A tyrosine on a loop of the target, a bacterial glyoxalase/fosfomycin resistance/dioxygenase domain-containing protein, lay where the first and third helices of an 80-residue minibinder converged. Nothing was measured in a laboratory: every structure and outcome described here was computed.

Target sequence: MKTPPAPKGYNTINPFVFTKGAQKFIEFVKEVFGAVEREDAFTLDTDGLILHSELELGNSVLMCVDTKPDWPTTPAFIQVYVDDVEKTLATGESLGSTIVTRPTDFYGDTFSRMLDPFGNLWWIYQHNEVEVERSAERPDADQSAEWDASSDSLNYIHDTIMQVMPTLGK

Starting binder: SMTHKQMRRRLQYTYNRVKKYGHDADVRADARGQFKLVLGTAVANGDWVVTEFARRALAYLDRVEAIAERNAAEDAEDNQ

In silico complex, binder last:
């Protein structure tokens, strides 16, 4: 095949974010997630709004543009893997984000959700190696039967998305 | 039959046991049965949240089992 399926530097899917104040959103993503702007892919429209911009984030490209005044609010939902969820959330919070789901163990990963000040909801994961003990210790039925609400991270993960989603897009 | 909250609690309990005792093959076998039971119940009830959580639990258990089997193979090699 002489022509690749997509141009170099792009993936099969390349997400778009339409937001008010896209320049501040670009700075937010650079600071919080370590994104790098593609300088040769930046275009201002005649009204001074960002017509097109591209952010490199790991192996991915995120397109970001200013929404026009008469366009609807369109929250973006972005799942992202980071090296350190706690640090990412601390930086995001310092820039006006709200923590929706605190760092929570989710099947071995550290999972959180952050609502940015632009109205986008981020699913933020730290992908961890799974650890398996080499111990031959077997559970005692009475000592291992603590399975009540104090360990109920799945309820917490579910409840926090149910609470935040109705607030979006307003 | 199990409610939405009862299914989530069974997933959480079983996950916590795998986290603590996933080195034990009997614990993993029991956990697989529990996750599959919850999955089947959730699908039958149209509970898609629990369906997704149960599918992820089974994927997690596969990761645990691969590591535990690798550890066991290494231990057997060291005893030769």
């Amino acid at each position: 095949m002489k022509t690749p399926p997509a141009p170099k530097g792009y993936n099969t899917i390349n997400p778009f974010v339409f937001t008010k104040g896209a320049q501040k959103f670009i700075e937010f993503v650079k600071e919080v997630f370590g994104a790098v702007e593609r300088e040769d892919a930046f275009t201002l429209d005649t009204d001074g709004l960002i017509l097109h911009s591209e952010l490199e984030l790991g192996n991915s490209v995120l397109m970001c543009v200013d929404t026009k005044p008469d366009w609807p609010t369109t929250p973006a939902f972005i799942q992202v893997y980071v090296d350190d969820v706690e640090k990412t959330l601390a930086t995001g919070e310092s820039l006006g984000s709200t923590i929706v789901t605190r760092p929570t163990d989710f099947y071995g990963d550290t999972f959180s959700r952050m609502l940015d000040p632009f109205g986008n909801l981020w699913w933020i994961y730290q992908h961890n190696e799974v650890e398996v003990e080499r111990s031959a210790e077997r559970p005692d039925a009475d000592q291992s039967a603590e399975w009540d609400a104090s360990s109920d991270s799945l309820n917490y993960i579910h409840d926090t998305i149910m609470q935040v989603m109705p607030t979006l897009g307003k | 039959s199990m409610t939405h909250k009862q299914m989530r609690r069974r997933l959480q309990y079983t996950y916590n046991r795998v986290k603590k005792y996933g080195h034990d093959a009997d614990v993993r076998a029991d956990a697989r049965g529990q996750f599959k039971l919850v999955l089947g119940t959730a699908v039958a009830n149209g509970d898609w949240v629990v369906t997704e959580f149960a599918r992820r639990a089974l994927a997690y258990l596969d990761r645990v089992e691969a590591i535990a089997e690798r550890n066991a193979a290494e231990d057997a090699e060291d005893n030769q």

That tyrosine, Tyr107, met the binder's Tyr15, Phe53, Arg56, Ala57 and Tyr60. Each step below altered the best binder so far, called the parent sequence.

The first step was E52W, in the binder's third helix, where Glu52 had no lasting contact with the target. Taken on its own, the substitution appeared to favor predicted binding, and it entered the parent sequence. Trp52 packed against the target's Phe106, Phe111, Trp123 and Ile157, while the binder's Arg56 gained a salt bridge to target Asp109. An aromatic ring presumably suited this nonpolar patch better than a carboxylate, which is costly to remove from water.

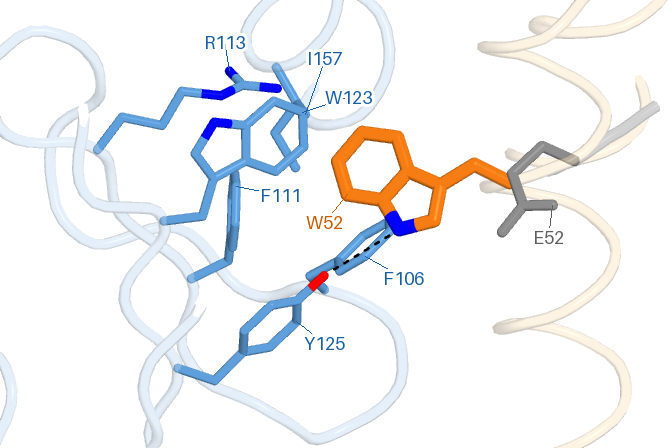
E52W beside target Phe106, Phe111, Trp123 and Ile157, with the old side chain gray, the new one orange and target residues blue. Each close-up shows one of several predicted models, with close polar atoms joined by dashes; the text follows the consensus of the predictions, so the two can differ.

Next came L11F, in the first helix, where leucine only grazed the target's Tyr107 and Leu154. It left the modelled hold on the target looser and was dropped. Phenylalanine reached those residues no better, and the binder's Gln12 lost its hydrogen bonds to target Ser153 and the Leu154 backbone. The ring may have been an awkward fit.

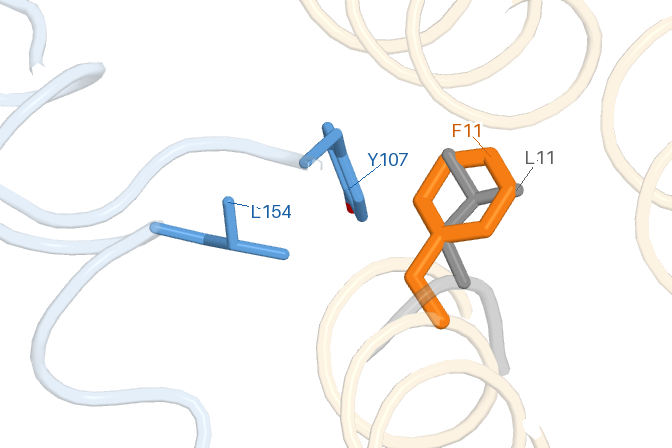
L11F with target Tyr107 and Leu154.

I67Q replaced a third-helix isoleucine that rested on the target's Val130 and Val132. Computed binding was essentially unaffected, so isoleucine stayed. Glutamine touched only Val132, but the binder's Asn71 gained a hydrogen bond to that valine's backbone, perhaps offsetting the lost packing.

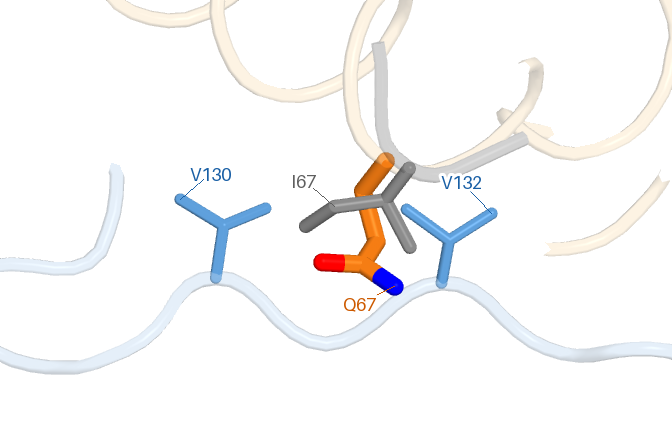
I67Q with target Val130 and Val132.

H4S changed a histidine near the start of the first helix that packed against and hydrogen-bonded to the target's His158. The substitution was predicted to improve binding and was carried forward. Serine scarcely reached His158, while the binder's Tyr15 gained a hydrogen bond to the backbone of target Tyr107. A smaller residue may have let the helix settle, but the contacts offered no clear explanation.

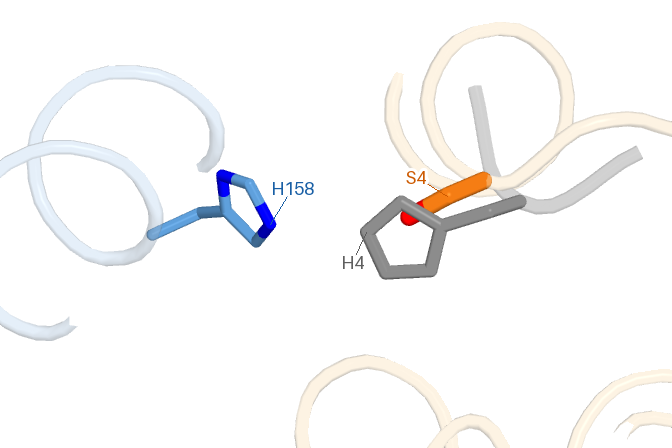
H4S with target His158.

R56K altered a third-helix arginine that hydrogen-bonded to the target's Tyr81 and Tyr125, formed a salt bridge with Asp109 and lay against Phe106 and Tyr125. Computationally, the variant bound comparably to the parent sequence, which was retained. Lysine packed on target Phe106 and Tyr107 without those polar bonds, suggesting that a long, positively charged side chain sufficed.

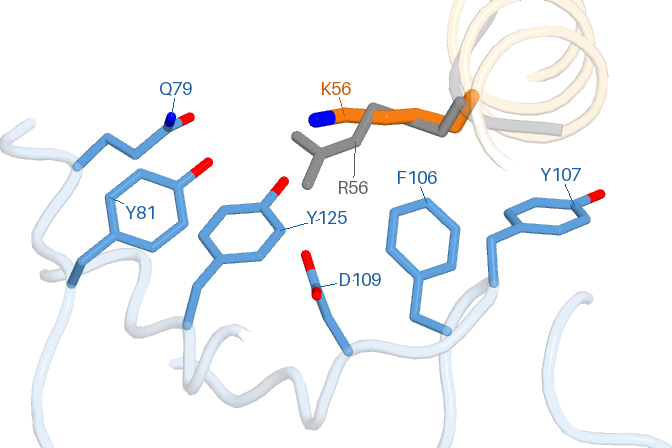
R56K among target Tyr81, Phe106, Tyr107, Asp109 and Tyr125.

In N16S, the residue replaced was a first-helix asparagine that just brushed the target's Ser151. Expected binding was on par with that of the parent sequence, and asparagine remained. Serine made no persistent contact, so there had probably been little to lose.

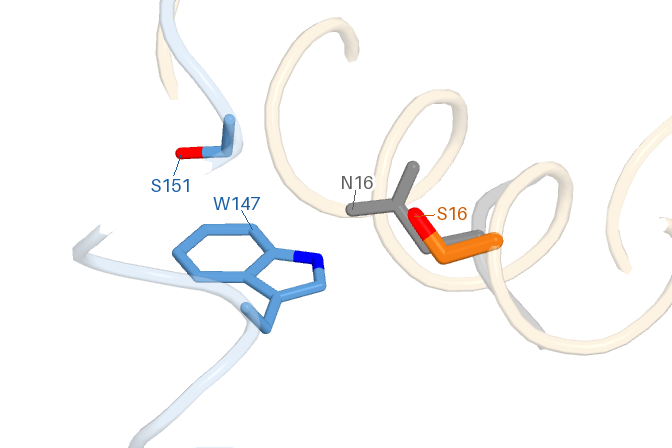
N16S with target Trp147 and Ser151.

A57K lengthened a third-helix alanine that sat against the target's Tyr107. This substitution appeared to disfavor computed binding and was rejected. Lysine still touched Tyr107, but the binder's Tyr15 lost its packing on target Asp105 and its bond to the Tyr107 backbone, and Gln12 lost its bond to the target's Leu154 backbone. A long, charged side chain probably crowded this close approach and disturbed the first helix.

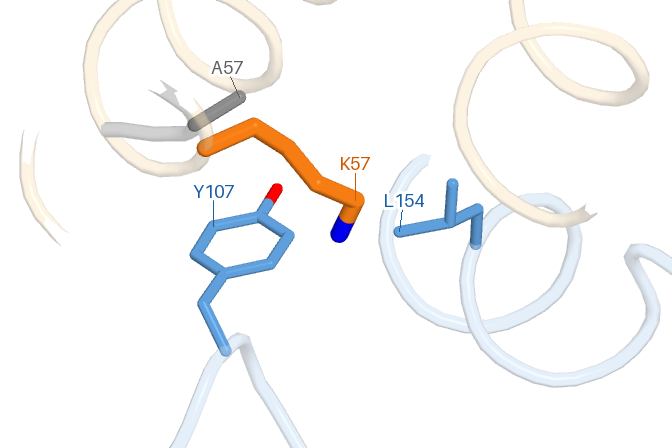
A57K with target Tyr107 and Leu154.

Further along the third helix, R63Q exchanged an arginine that hydrogen-bonded to the backbone of target Asn128 and leaned on Val130. It left the predicted grip about as it was, and arginine was kept. Glutamine preserved the Val130 contact without the hydrogen bond, which therefore seemed dispensable.

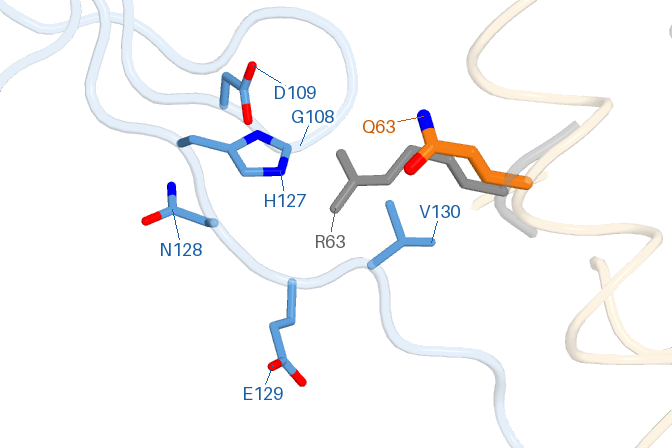
R63Q with target Asn128, Val130 and their neighbors.

D75A removed an aspartate, late in the third helix, that formed a salt bridge with the target's Arg134. Modelled binding hardly changed, and the parent sequence stood. Alanine made no stable contact. Ion pairs at an interface's edge often contribute little because water competes for them, and the binder's Asn71 and Glu74 also engaged this arginine.

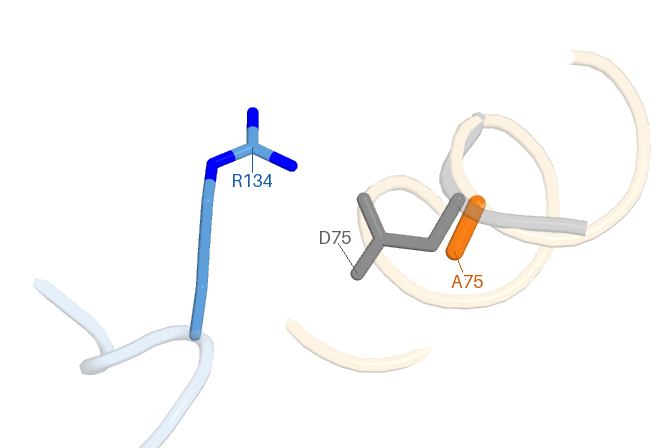
D75A with target Arg134.

L11F was then tried in the parent sequence carrying Ser4, where Leu11 packed against the target's Leu154. It was predicted to impair binding and was again discarded. Phenylalanine merely skimmed target Tyr107 and Leu154. This time the binder's Gln12 kept its bonds, so their loss could not explain both results; a poorer fit of the rigid ring was the likelier common cause.

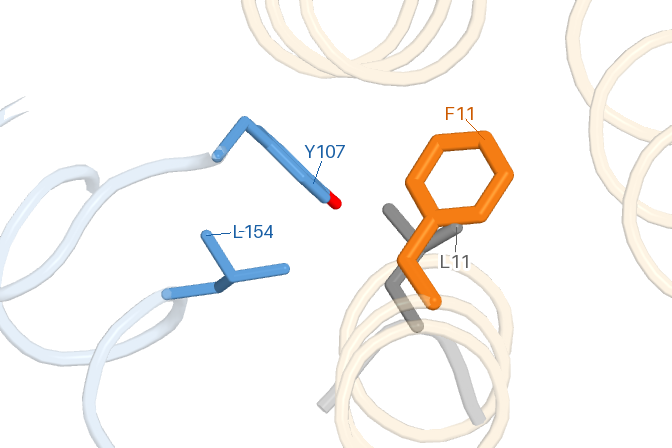
L11F in the Ser4 binder, with target Tyr107 and Leu154.

W52Y replaced the tryptophan that covered the target's Phe106, Phe111, Trp123 and Ile157 and by now hydrogen-bonded to Tyr125. In the computation, the variant bound about as well as the parent sequence, and tryptophan stayed. Tyrosine kept only the Phe106 packing and the Tyr125 bond. An aromatic ring against Phe106 may thus have mattered more than covering the entire patch.

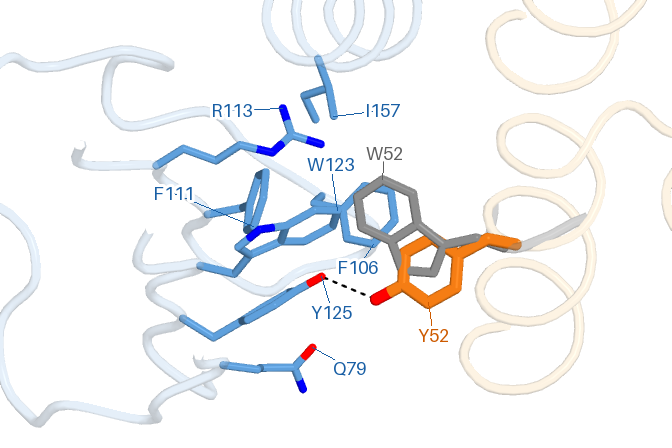
W52Y among target Phe106, Phe111, Trp123, Tyr125 and Ile157.

R17K concerned a first-helix arginine in glancing contact with the target's Pro139 and Gln143. The variant's predicted binding was level with that of the parent sequence, and it was not adopted. Lysine lightly touched target Trp147 instead, apparently trading one marginal contact for another while conserving the charge.

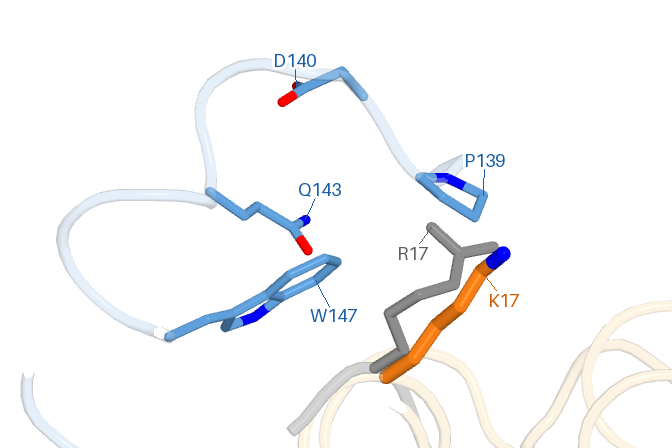
R17K with target Pro139, Gln143 and Trp147.

Y21F took the hydroxyl from a first-helix tyrosine lying on the target's Arg138 and Pro139. The substitution appeared neutral for modelled binding, so tyrosine remained. Phenylalanine kept both contacts and also reached target Glu137 and Gln143, implying that the ring, rather than the hydroxyl, did the work.

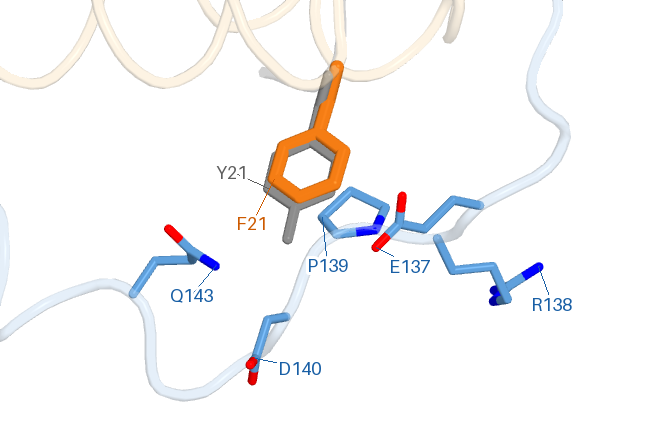
Y21F with target Glu137, Arg138, Pro139 and Gln143.

V49I+R56K changed the third helix at Val49, which packed on the target's His158, and at Arg56, with its bonds to target Tyr81, Asp109 and Tyr125. The pair left the computed hold much the same and was not kept. Isoleucine added contact with target Met162, and lysine again rested on Phe106 and Tyr107. Since R56K alone had been neutral, the extra methyl group probably added little.

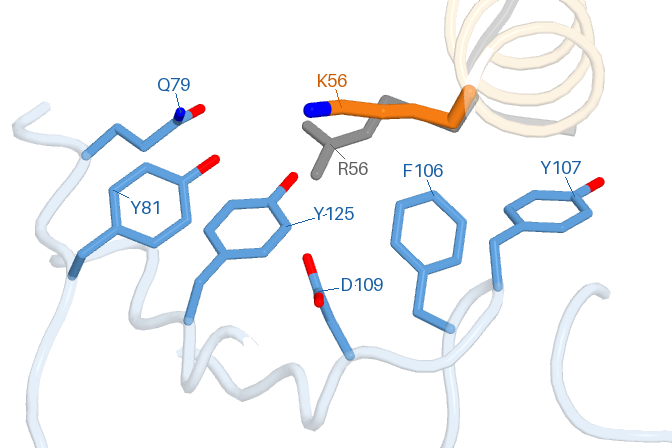
The R56K substitution of V49I+R56K, among target Tyr81, Phe106, Tyr107, Asp109 and Tyr125.

F53M+R55I also fell in the third helix, where Phe53 packed against the target's Phe106, Leu154, Ile157 and His158, and Arg55 had no regular target contact. Predicted binding improved, and both substitutions joined the parent sequence. Met53 kept the same partners and added a backbone hydrogen bond with target Tyr107, while Ile55 stayed clear of the target. The binder's Val49 reached target Ile161, though its Lys19 lost a salt bridge to Asp105. Flexible methionine may have fitted more comfortably, or isoleucine may have acted through the binder's own structure; neither was tested alone.

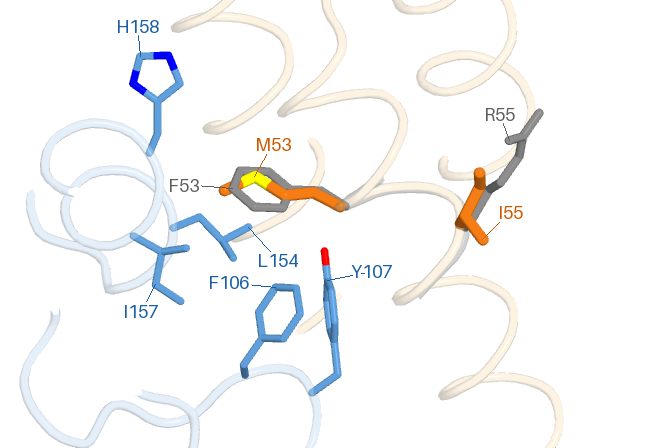
F53M+R55I with target Phe106, Tyr107, Leu154, Ile157 and His158.

N16D placed a negative charge at Asn16 of the first helix, which by then made no sustained target contact. It made no appreciable difference to expected binding and was left out. Aspartate only brushed the target's Ser150 and Ser151, consistent, like the earlier serine, with a peripheral position.

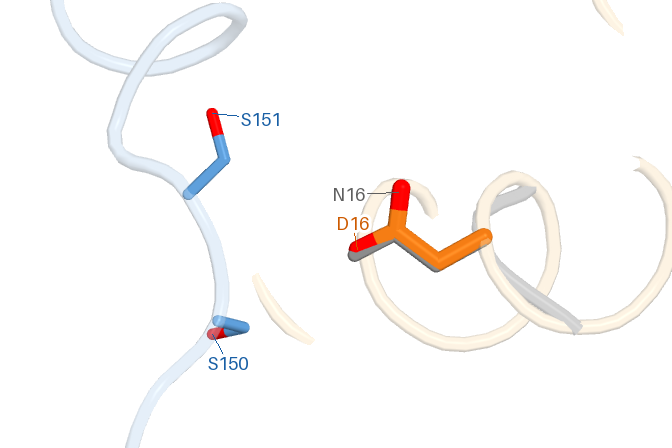
N16D with target Ser150 and Ser151.

The best design thus carried H4S+E52W+F53M+R55I. Its predicted binding was far better than that of the starting binder, and its interface was modelled with confidence.

Final binder: SMTSKQMRRRLQYTYNRVKKYGHDADVRADARGQFKLVLGTAVANGDWVVTWMAIRALAYLDRVEAIAERNAAEDAEDNQ

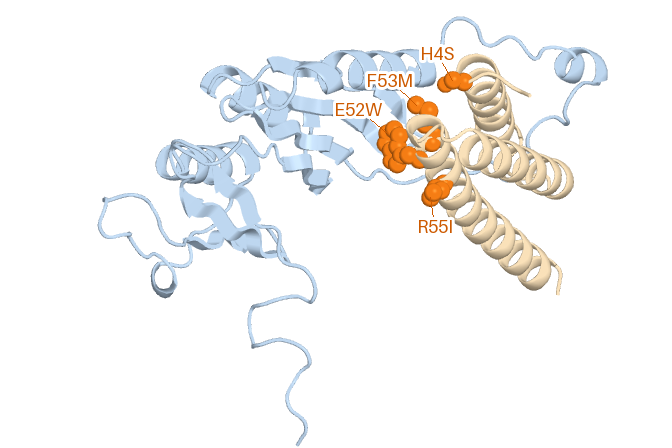
The whole final complex, with the target pale blue, the binder pale orange and the side chains that differ from the start as orange spheres.

For this target, the predictions favored a nonpolar face on the binder's third helix, laid over target Phe106, Tyr107 and Ile157. That meant an aromatic residue, tryptophan or tyrosine, at binder position 52, methionine at 53 in company with isoleucine at 55, and a small alanine at 57. Arginine or lysine served at 56. In the first helix, they favored leucine at 11 against target Leu154 and serine over histidine at 4, and accepted either tyrosine or phenylalanine at 21.

The binder's Arg8, Gln12 and Tyr15 supplied hydrogen bonds, and its Trp48 and Tyr60 added aromatic packing, although none was varied. The substitutions tried at binder positions 16, 17, 49, 63, 67 and 75 made little predicted difference. The features to avoid, by these predictions, were glutamate facing the nonpolar patch at 52, a phenylalanine ring at 11, and a long, charged side chain at 57, where the binder closed on the target's Tyr107.